The target is a DUF357 domain-containing protein from a Micrarchaeota archaeon.

Target sequence: MQKSRAEKSLKKLYSRIDDSKSLGHHSRYPDVFNLAMQYAGDAAYYFKKEDYFSSFGCSDYAYGLLDALLILEGKKGDFPE

Starting nanobody, numbered sequentially along the chain: QVQLVESGGGLVQAGASLRLSCAASGSTTFYGVVSIGWYRQAPGKQRELVAAIRSALGIINYADSVKGRFTISRDRAKNMVYLQMNSLKPEDTAVYYCNFEGLVDYTLRESWGQGTQVTVSS

Structure prediction before any mutation:
Amino acid sequence: MQKSRAEKSLKKLYSRIDDSKSLGHHSRYPDVFNLAMQYAGDAAYYFKKEDYFSSFGCSDYAYGLLDALLILEGKKGDFPE
Amino acid sequence: QVQLVESGGGLVQAGASLRLSCAASGSTTFYGVVSIGWYRQAPGKQRELVAAIRSALGIINYADSVKGRFTISRDRAKNMVYLQMNSLKPEDTAVYYCNFEGLVDYTLRESWGQGTQVTVSS
Repeated sequence: MQKSRAEKSLKKLYSRIDDSKSLGHHSRYPDVFNLAMQYAGDAAYYFKKEDYFSSFGCSDYAYGLLDALLILEGKKGDFPE
Repeated sequence: QVQLVESGGGLVQAGASLRLSCAASGSTTFYGVVSIGWYRQAPGKQRELVAAIRSALGIINYADSVKGRFTISRDRAKNMVYLQMNSLKPEDTAVYYCNFEGLVDYTLRESWGQGTQVTVSS
């Protein structure tokens, strides 16, 4: 149960990272993008350690940071869930 | 690729201080940094953790044998990591390695420097 949710969240995060990079957010909002990437690293780390609760928390937070960038630019509806 | 270069090692007497430096470079490889830290390997022993910084939470871990004597710090603007080593003992003699772990192309990767020798004479 926790592993499956953490894995799904991590995959969604990686997809959202690609979305954000394709829009150039890594150049225009480097502080936010880099913070999201730090939490992506921790999410992957905790997943590897089988700490799925911490992994899910990290990936969900990073996902929210990148979603905020989409919202600011009016792009939230342009990308699947 | 992350490139790590250590400096600051040398031969000192017991009780002295040294400051190790680690310069990290690589334009796109610092995304998703998990930890940066120092390990050491004495002759005939396995490599052991000395001190590491967990990047997102800022948590610092020290080996019990160095607590209170060694301090790890980071200068993100210069991409530098430091190890201040005070009250050095002969038991601290080892090759000291800088270590990086981070997410590269959605895969956790680990990088090591070539090491710097620290020798503490009694």

Every structure and binding outcome described here was computed, and none was measured.

The first candidate made the nanobody mutations Arg54→Trp + Glu101→Lys. Arg54, in CDR2, had rested against the target's Tyr45, and Glu101, in CDR3, had grazed its Tyr45 and Lys48. Computed binding went down sharply, and the starting design remained the reference. No reliable complex emerged. A lysine at 101 may have been repelled by Lys48, though the bulky tryptophan could also have been responsible.

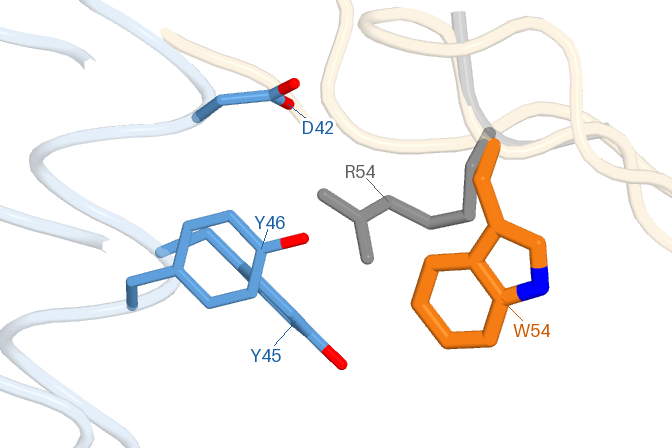
Arg54→Trp laid onto the earlier pose near Asp42, Tyr45 and Tyr46, with the old side chain gray, the new one orange and target residues blue. These views use one predicted model apiece and draw its polar contacts as dashes; the text counts only contacts that most of the models share.

Gly32→Ser + Leu108→Val changed a CDR1 glycine lying lightly against the target's Met37, Gln38 and Gly41, and a CDR3 leucine covering its Ala44, Tyr45 and Lys48. The predicted effect was strongly negative, and the nanobody could not be placed with confidence. Valine may have been too short for that patch, or serine too large for the glycine's space.

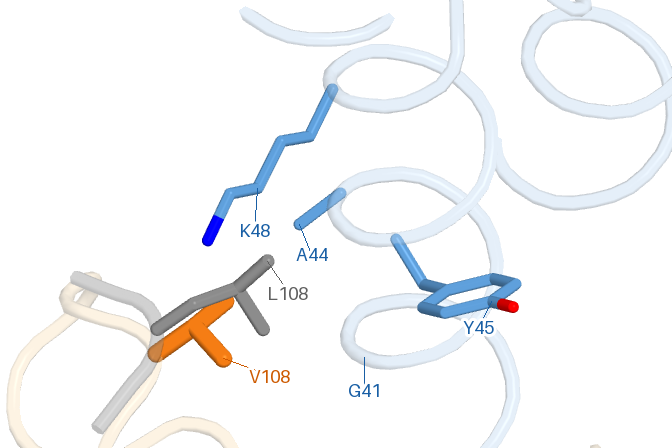
Leu108→Val beside the target's Gly41, Ala44, Tyr45 and Lys48.

Next came Phe30→Tyr + Tyr106→Leu. Phe30, in CDR1, had no consistent partner. Tyr106, in CDR3, lay against the target's Tyr14, Ile17 and Asp18, and hydrogen-bonded to Asp18 and the Tyr14 backbone. This candidate was a poorer predicted binder. Tyr30 reached the target's His26, while Leu106 kept contact only with Tyr14 and Ile17. Leucine's side chain cannot form hydrogen bonds, so their loss was the likely cost.

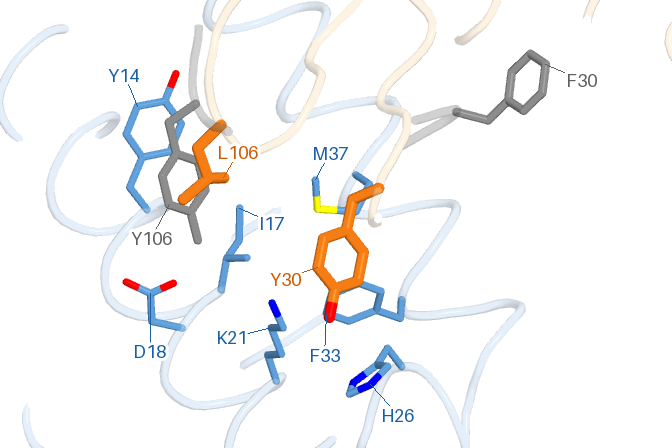
Tyr106→Leu and Phe30→Tyr with target residues including Tyr14, Ile17, Asp18 and His26.

Val33→Leu + Ser55→Val altered a CDR1 and a CDR2 residue that each brushed the target's Gln38. The pair was predicted to improve binding and became the reference. Leu33 remained peripheral, Val55 settled against Gln38, and the nanobody's Tyr31 lost its contact with the target's Phe33. Closer nonpolar contact with the glutamine's carbon chain may have helped, but neither mutation was tested alone.

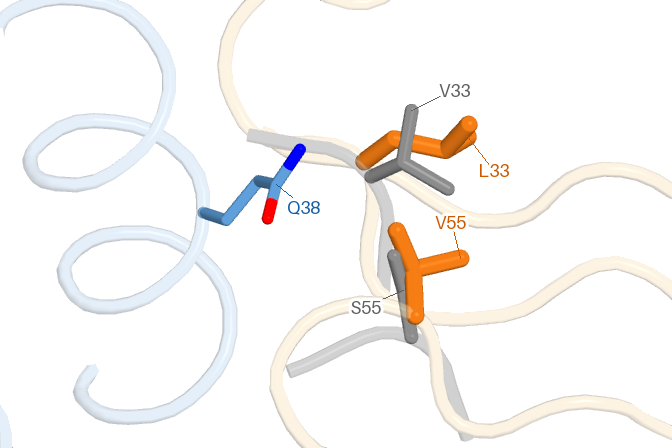
Ser55→Val and Val33→Leu around the target's Gln38.

In Tyr31→Lys + Glu101→Ser, the CDR1 tyrosine had only skimmed the target's Met37 and Gln38, and the glutamate its Tyr45. The combination was computed to be highly unfavorable and gave no dependable pose. Such light contacts did not explain this, although, as in the first candidate, a negative charge had been removed near the target's Lys48.

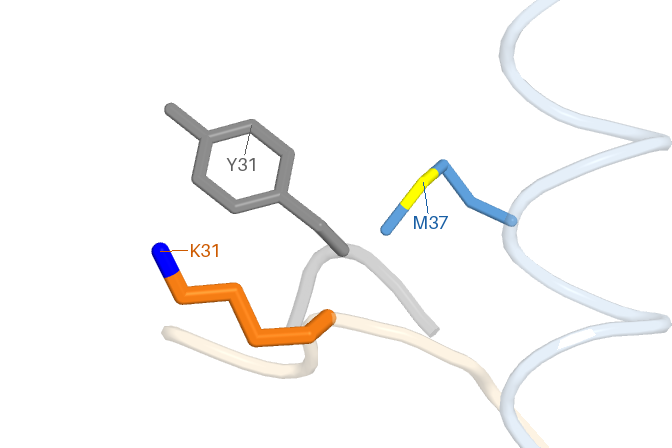
Tyr31→Lys next to the target's Met37.

Val55→Gln + Leu103→Lys replaced the valine on the target's Gln38 and a CDR3 leucine nestled against its Tyr14, Ala40 and Gly41. Computed binding fell steeply, and the binding position became uncertain. Alanine and glycine leave a shallow hollow on a helix that a nonpolar side chain can fill, and burying a charge there was probably costly.

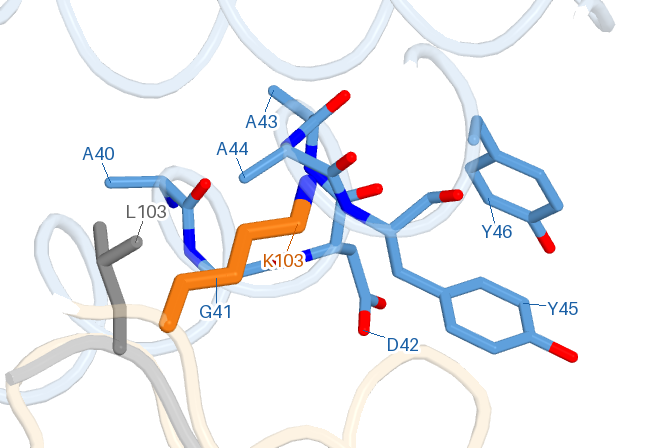
Leu103→Lys laid onto the earlier pose, along the target's Ala40 to Tyr46.

Leu57→Asp + Leu108→His exchanged a CDR2 leucine at the edge of the target's Tyr39 and the leucine on its Ala44, Tyr45 and Lys48. The result was a much poorer predicted binder, with no trustworthy complex. Histidine is more polar and rigid than leucine and may have fitted badly, while the aspartate put a charge near the target's acidic Asp42.

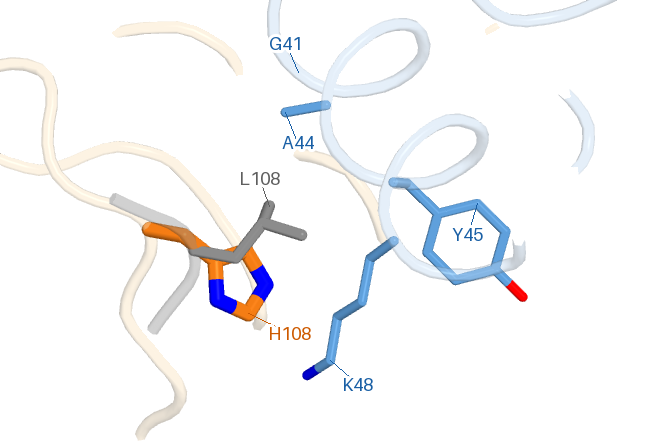
Leu108→His laid onto the earlier pose near the target's Gly41, Ala44, Tyr45 and Lys48.

Arg54→Ser + Tyr106→Leu took on two residues with polar partners. In this reference Arg54 formed a salt bridge with the target's Asp42 and leaned on its Tyr45, while Tyr106 held its hydrogen bonds. The mutations were predicted to impair binding severely. No convincing pose remained, perhaps because separate parts of the interface were weakened together.

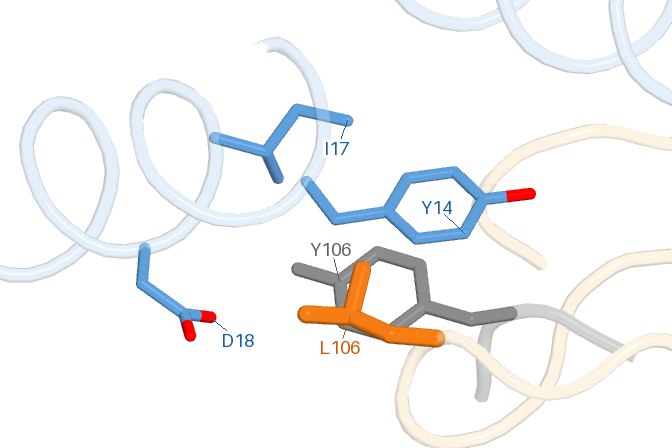
Tyr106→Leu facing the target's Tyr14, Ile17 and Asp18.

Leu33→Ala + Arg109→Thr involved a leucine that just reached the target's Gln38 and a CDR3 arginine with no lasting contact. Computed binding went down. Ala33 still grazed Gln38 and Thr109 found no partner, so the contacts offered no explanation. These residues may have helped shape the loops.

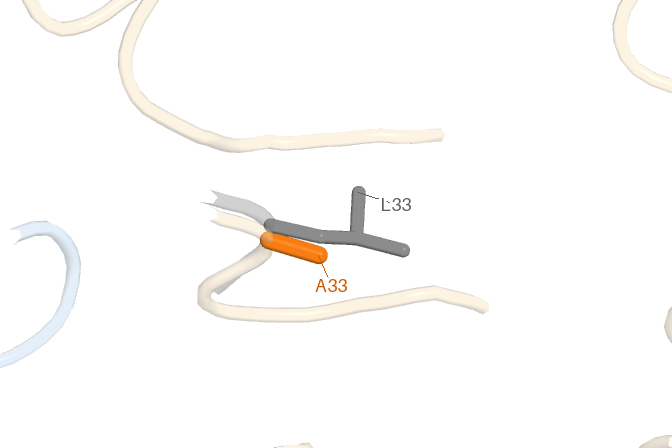
Leu33→Ala, with no target residue close enough to be drawn.

Gly32→Ala + Leu103→Arg returned to the glycine near the target's Met37, Gln38 and Gly41 and the leucine over its Tyr14, Ala40 and Gly41. The predicted effect was heavily negative, and the complex could not be modelled reliably. Arginine, like lysine, probably suited the nonpolar hollow poorly, and even a methyl group at 32 may have crowded the helix.

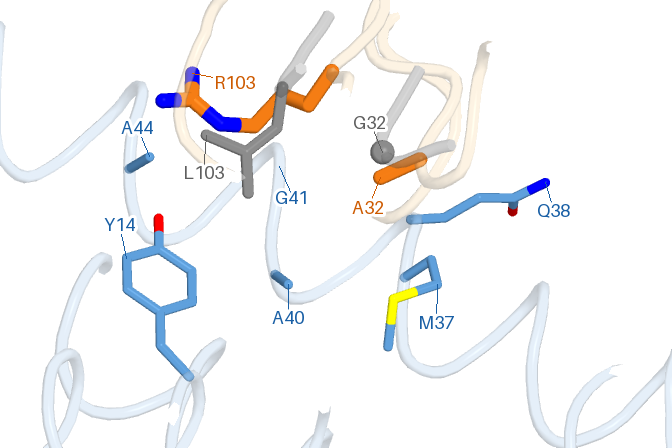
Leu103→Arg and Gly32→Ala among the target's Tyr14, Met37, Gln38, Ala40, Gly41 and Ala44.

With Leu57→Trp + Tyr106→Leu, the residues changed were the leucine bordering the target's Tyr39 and the tyrosine bonded to its Tyr14 and Asp18. Computed binding dropped a long way. Trp57 made fuller contact with Tyr39, and the nanobody's Glu101 gained a salt bridge to the target's Lys48, but Leu106 again lacked the hydrogen bonds. New contacts elsewhere apparently did not compensate.

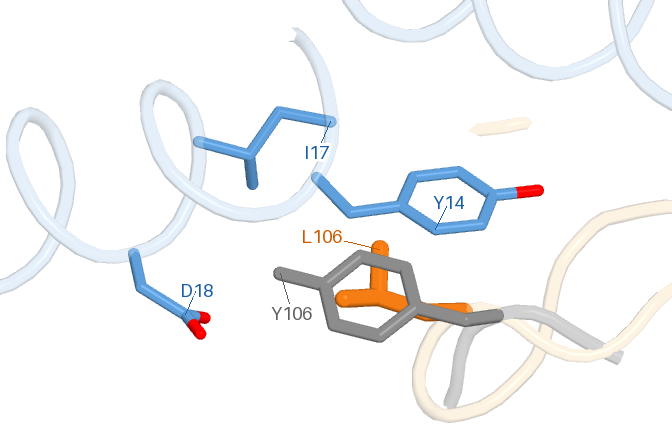
Tyr106→Leu with the target's Tyr14, Ile17 and Asp18.

Phe30→Gly + Tyr106→Phe removed a side chain with no regular partner and the hydroxyl of the hydrogen-bonding tyrosine. This was computed to be very unfavorable. Gly30 came faintly into contact with the target's Phe33 and Met37. Phe106 still lay on its Tyr14, Ile17 and Asp18, but without hydrogen bonds. That suggested the ring alone was insufficient, although glycine may also have loosened CDR1.

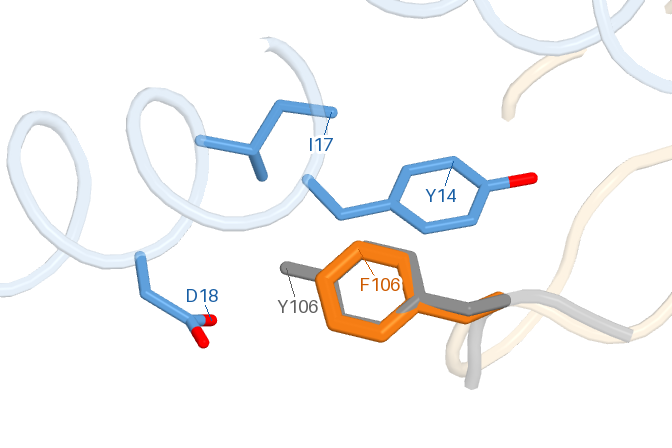
Tyr106→Phe against the target's Tyr14, Ile17 and Asp18.

Leu103→Phe + Tyr106→Met changed both CDR3 residues that touched the target's Tyr14. The predicted effect was negative, and the pose shifted. Phe103 additionally reached the target's Met37, while Met106 kept the tyrosine's neighbors without its hydrogen bonds. The nanobody's Tyr31 gained Lys21, His26 and Phe33 on the target, but its Val34, Val55 and Leu108 lost Tyr45, Gln38 and Ala44, respectively. The larger ring at 103 may have forced the move.

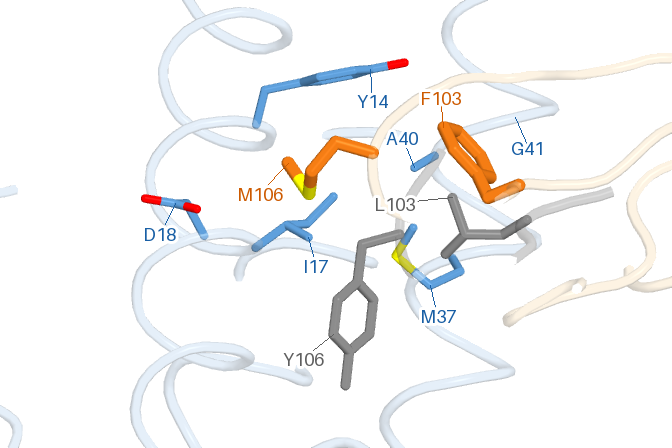
Tyr106→Met and Leu103→Phe, with the old binder laid onto the new pose, near the target's Tyr14, Ile17, Asp18, Met37, Ala40 and Gly41.

Leu57→Met + Leu103→Tyr substituted the leucines beside the target's Tyr39 and over its Ala40 and Gly41. This candidate was a far poorer predicted binder, also with a shifted pose. Met57 lay against Tyr39, and Tyr103 traded the target's Tyr14 for Met37. Despite new contacts, including a hydrogen bond from the nanobody's Leu33 backbone to the target's Gln38, Val34 and Val55 lost the same partners as before and Tyr106 lost its bond to the Tyr14 backbone. Both aromatic replacements at 103 thus accompanied a displacement, suggesting that leucine was nearer the right size.

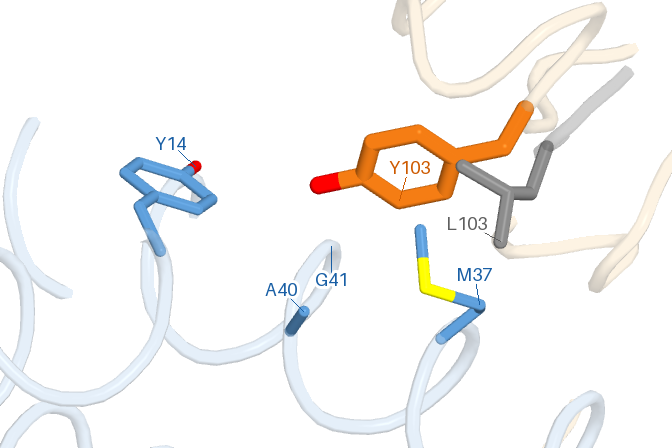
Leu103→Tyr, with the old binder laid onto the new pose, by the target's Tyr14, Met37, Ala40 and Gly41.

Leu57→Arg + Tyr106→Leu again paired the residue near the target's Tyr39 with the tyrosine on its Tyr14, Ile17 and Asp18. Binding was predicted to be greatly impaired. Arg57 lay along Tyr39, Leu106 made no hydrogen bonds, and the nanobody's Leu108 lost the target's Lys48. The missing bonds were again the likeliest cause.

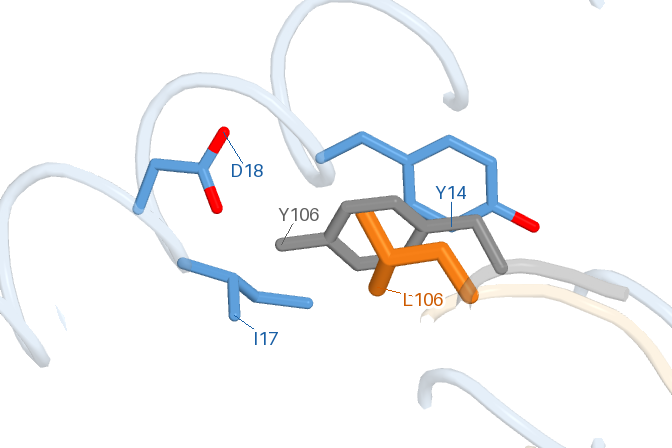
Tyr106→Leu near the target's Tyr14, Ile17 and Asp18.

Gly32→Gln + Tyr106→Phe altered the glycine facing the target's Met37, Gln38 and Gly41 and the tyrosine bonded to its Tyr14 and Asp18. Computed binding went down substantially. No credible pose was found, whereas the earlier Phe106 candidate had kept one. All three replacements of Gly32 had coincided with this result, hinting at a need for glycine's small size or backbone freedom.

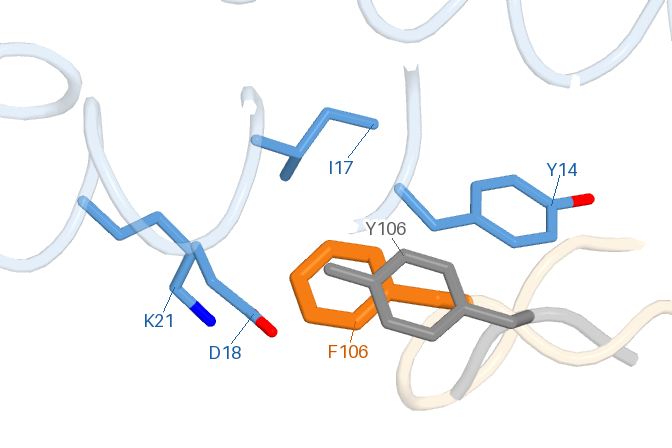
Tyr106→Phe beside the target's Tyr14, Ile17, Asp18 and Lys21.

Tyr31→Ile + Val55→Gly changed the tyrosine skimming the target's Met37 and Gln38 and the valine resting on Gln38. The predicted effect was positive, and this candidate became the reference. Ile31 brushed Met37, and Gly55 brushed the target's Asp42. The backbone of the nanobody's Ala56 gained a hydrogen bond to Asp42, while Arg54 lost its salt bridge there. Glycine may have let CDR2 settle closer, though its contribution could not be separated from isoleucine's. Valine's contact with Gln38 had evidently been dispensable.

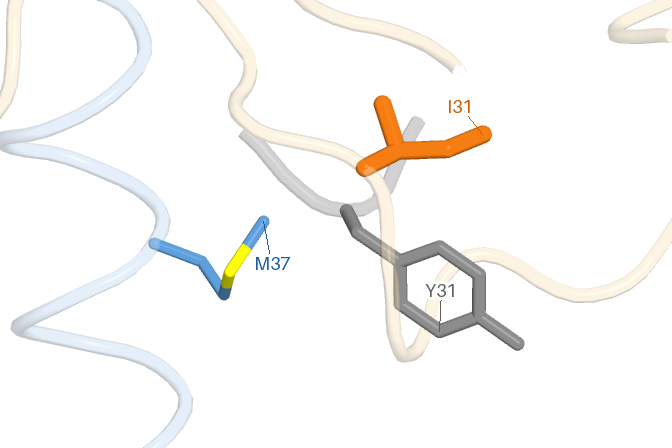
Tyr31→Ile next to the target's Met37.

Phe30→Trp + Ile31→Leu modified neighbors in CDR1. In the new reference Phe30 sat against the target's Lys21, His26 and Phe33, while Ile31 grazed its Met37. The pair was computed to be unfavorable. Leu31 touched the target's Asn34 and made a backbone-to-backbone hydrogen bond with its Gln38, but Trp30 held no consistent contact. Losing the phenylalanine's fit probably outweighed those gains.

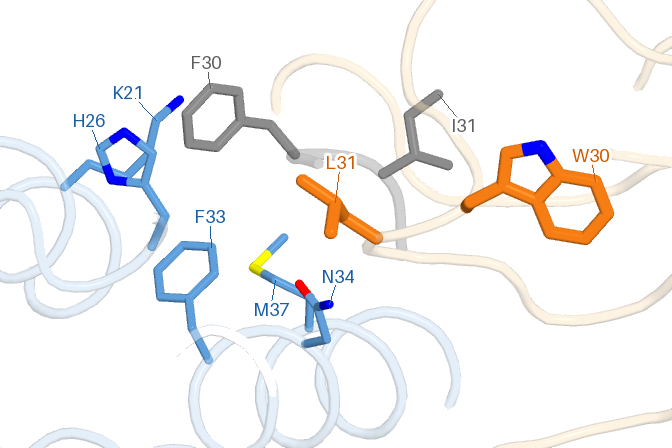
Ile31→Leu and Phe30→Trp near the target's Lys21, His26, Phe33, Asn34 and Met37.

Ala56→Tyr + Tyr106→Met replaced the alanine tucked against the target's Gln38 and Tyr39, with its backbone bonded to Asp42, and the hydrogen-bonding CDR3 tyrosine. Computed binding fell markedly, leaving no well-defined complex. A large ring at 56 may have pushed CDR2 away just as CDR3 lost its hydrogen bonds.

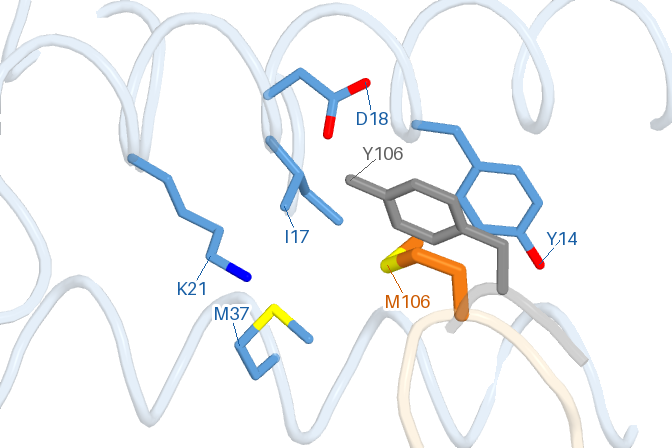
Tyr106→Met among the target's Tyr14, Ile17, Asp18, Lys21 and Met37.

The best design was therefore the Tyr31→Ile + Val55→Gly candidate, which differed from the start by Tyr31→Ile + Val33→Leu + Ser55→Gly. It was a far better predicted binder than the starting nanobody, with a confidently modelled interface.

Final sequence: QVQLVESGGGLVQAGASLRLSCAASGSTTFIGLVSIGWYRQAPGKQRELVAAIRGALGIINYADSVKGRFTISRDRAKNMVYLQMNSLKPEDTAVYYCNFEGLVDYTLRESWGQGTQVTVSS

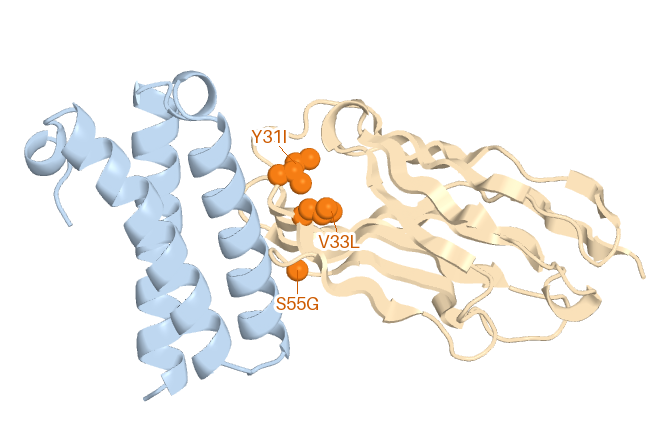
The final complex, with the target pale blue, the binder pale orange and side chains that differ from the start shown as orange spheres.

Since mutations always came in pairs, the preferences at single positions remained inferences. The predictions favored a binder anchored on the target's helices by CDR3: tyrosine at 106 to hydrogen-bond with Asp18 and the Tyr14 backbone, leucine at 103 over Ala40 and Gly41, leucine at 108 on Ala44 and Lys48, and glutamate at 101 beside Tyr45. In CDR1 they favored phenylalanine at 30 against the target's Lys21, His26 and Phe33, with isoleucine at 31, glycine at 32, leucine at 33, and valine at 34 on its Gly41 and Tyr45. In CDR2 they favored keeping Arg54, followed by small residues at 55 and 56 that brought the backbone to the target's Asp42. They disfavored losing the hydroxyl at 106, positive charges or aromatic rings at 103, a shorter or more polar residue at 108, and added bulk at 32 or 56.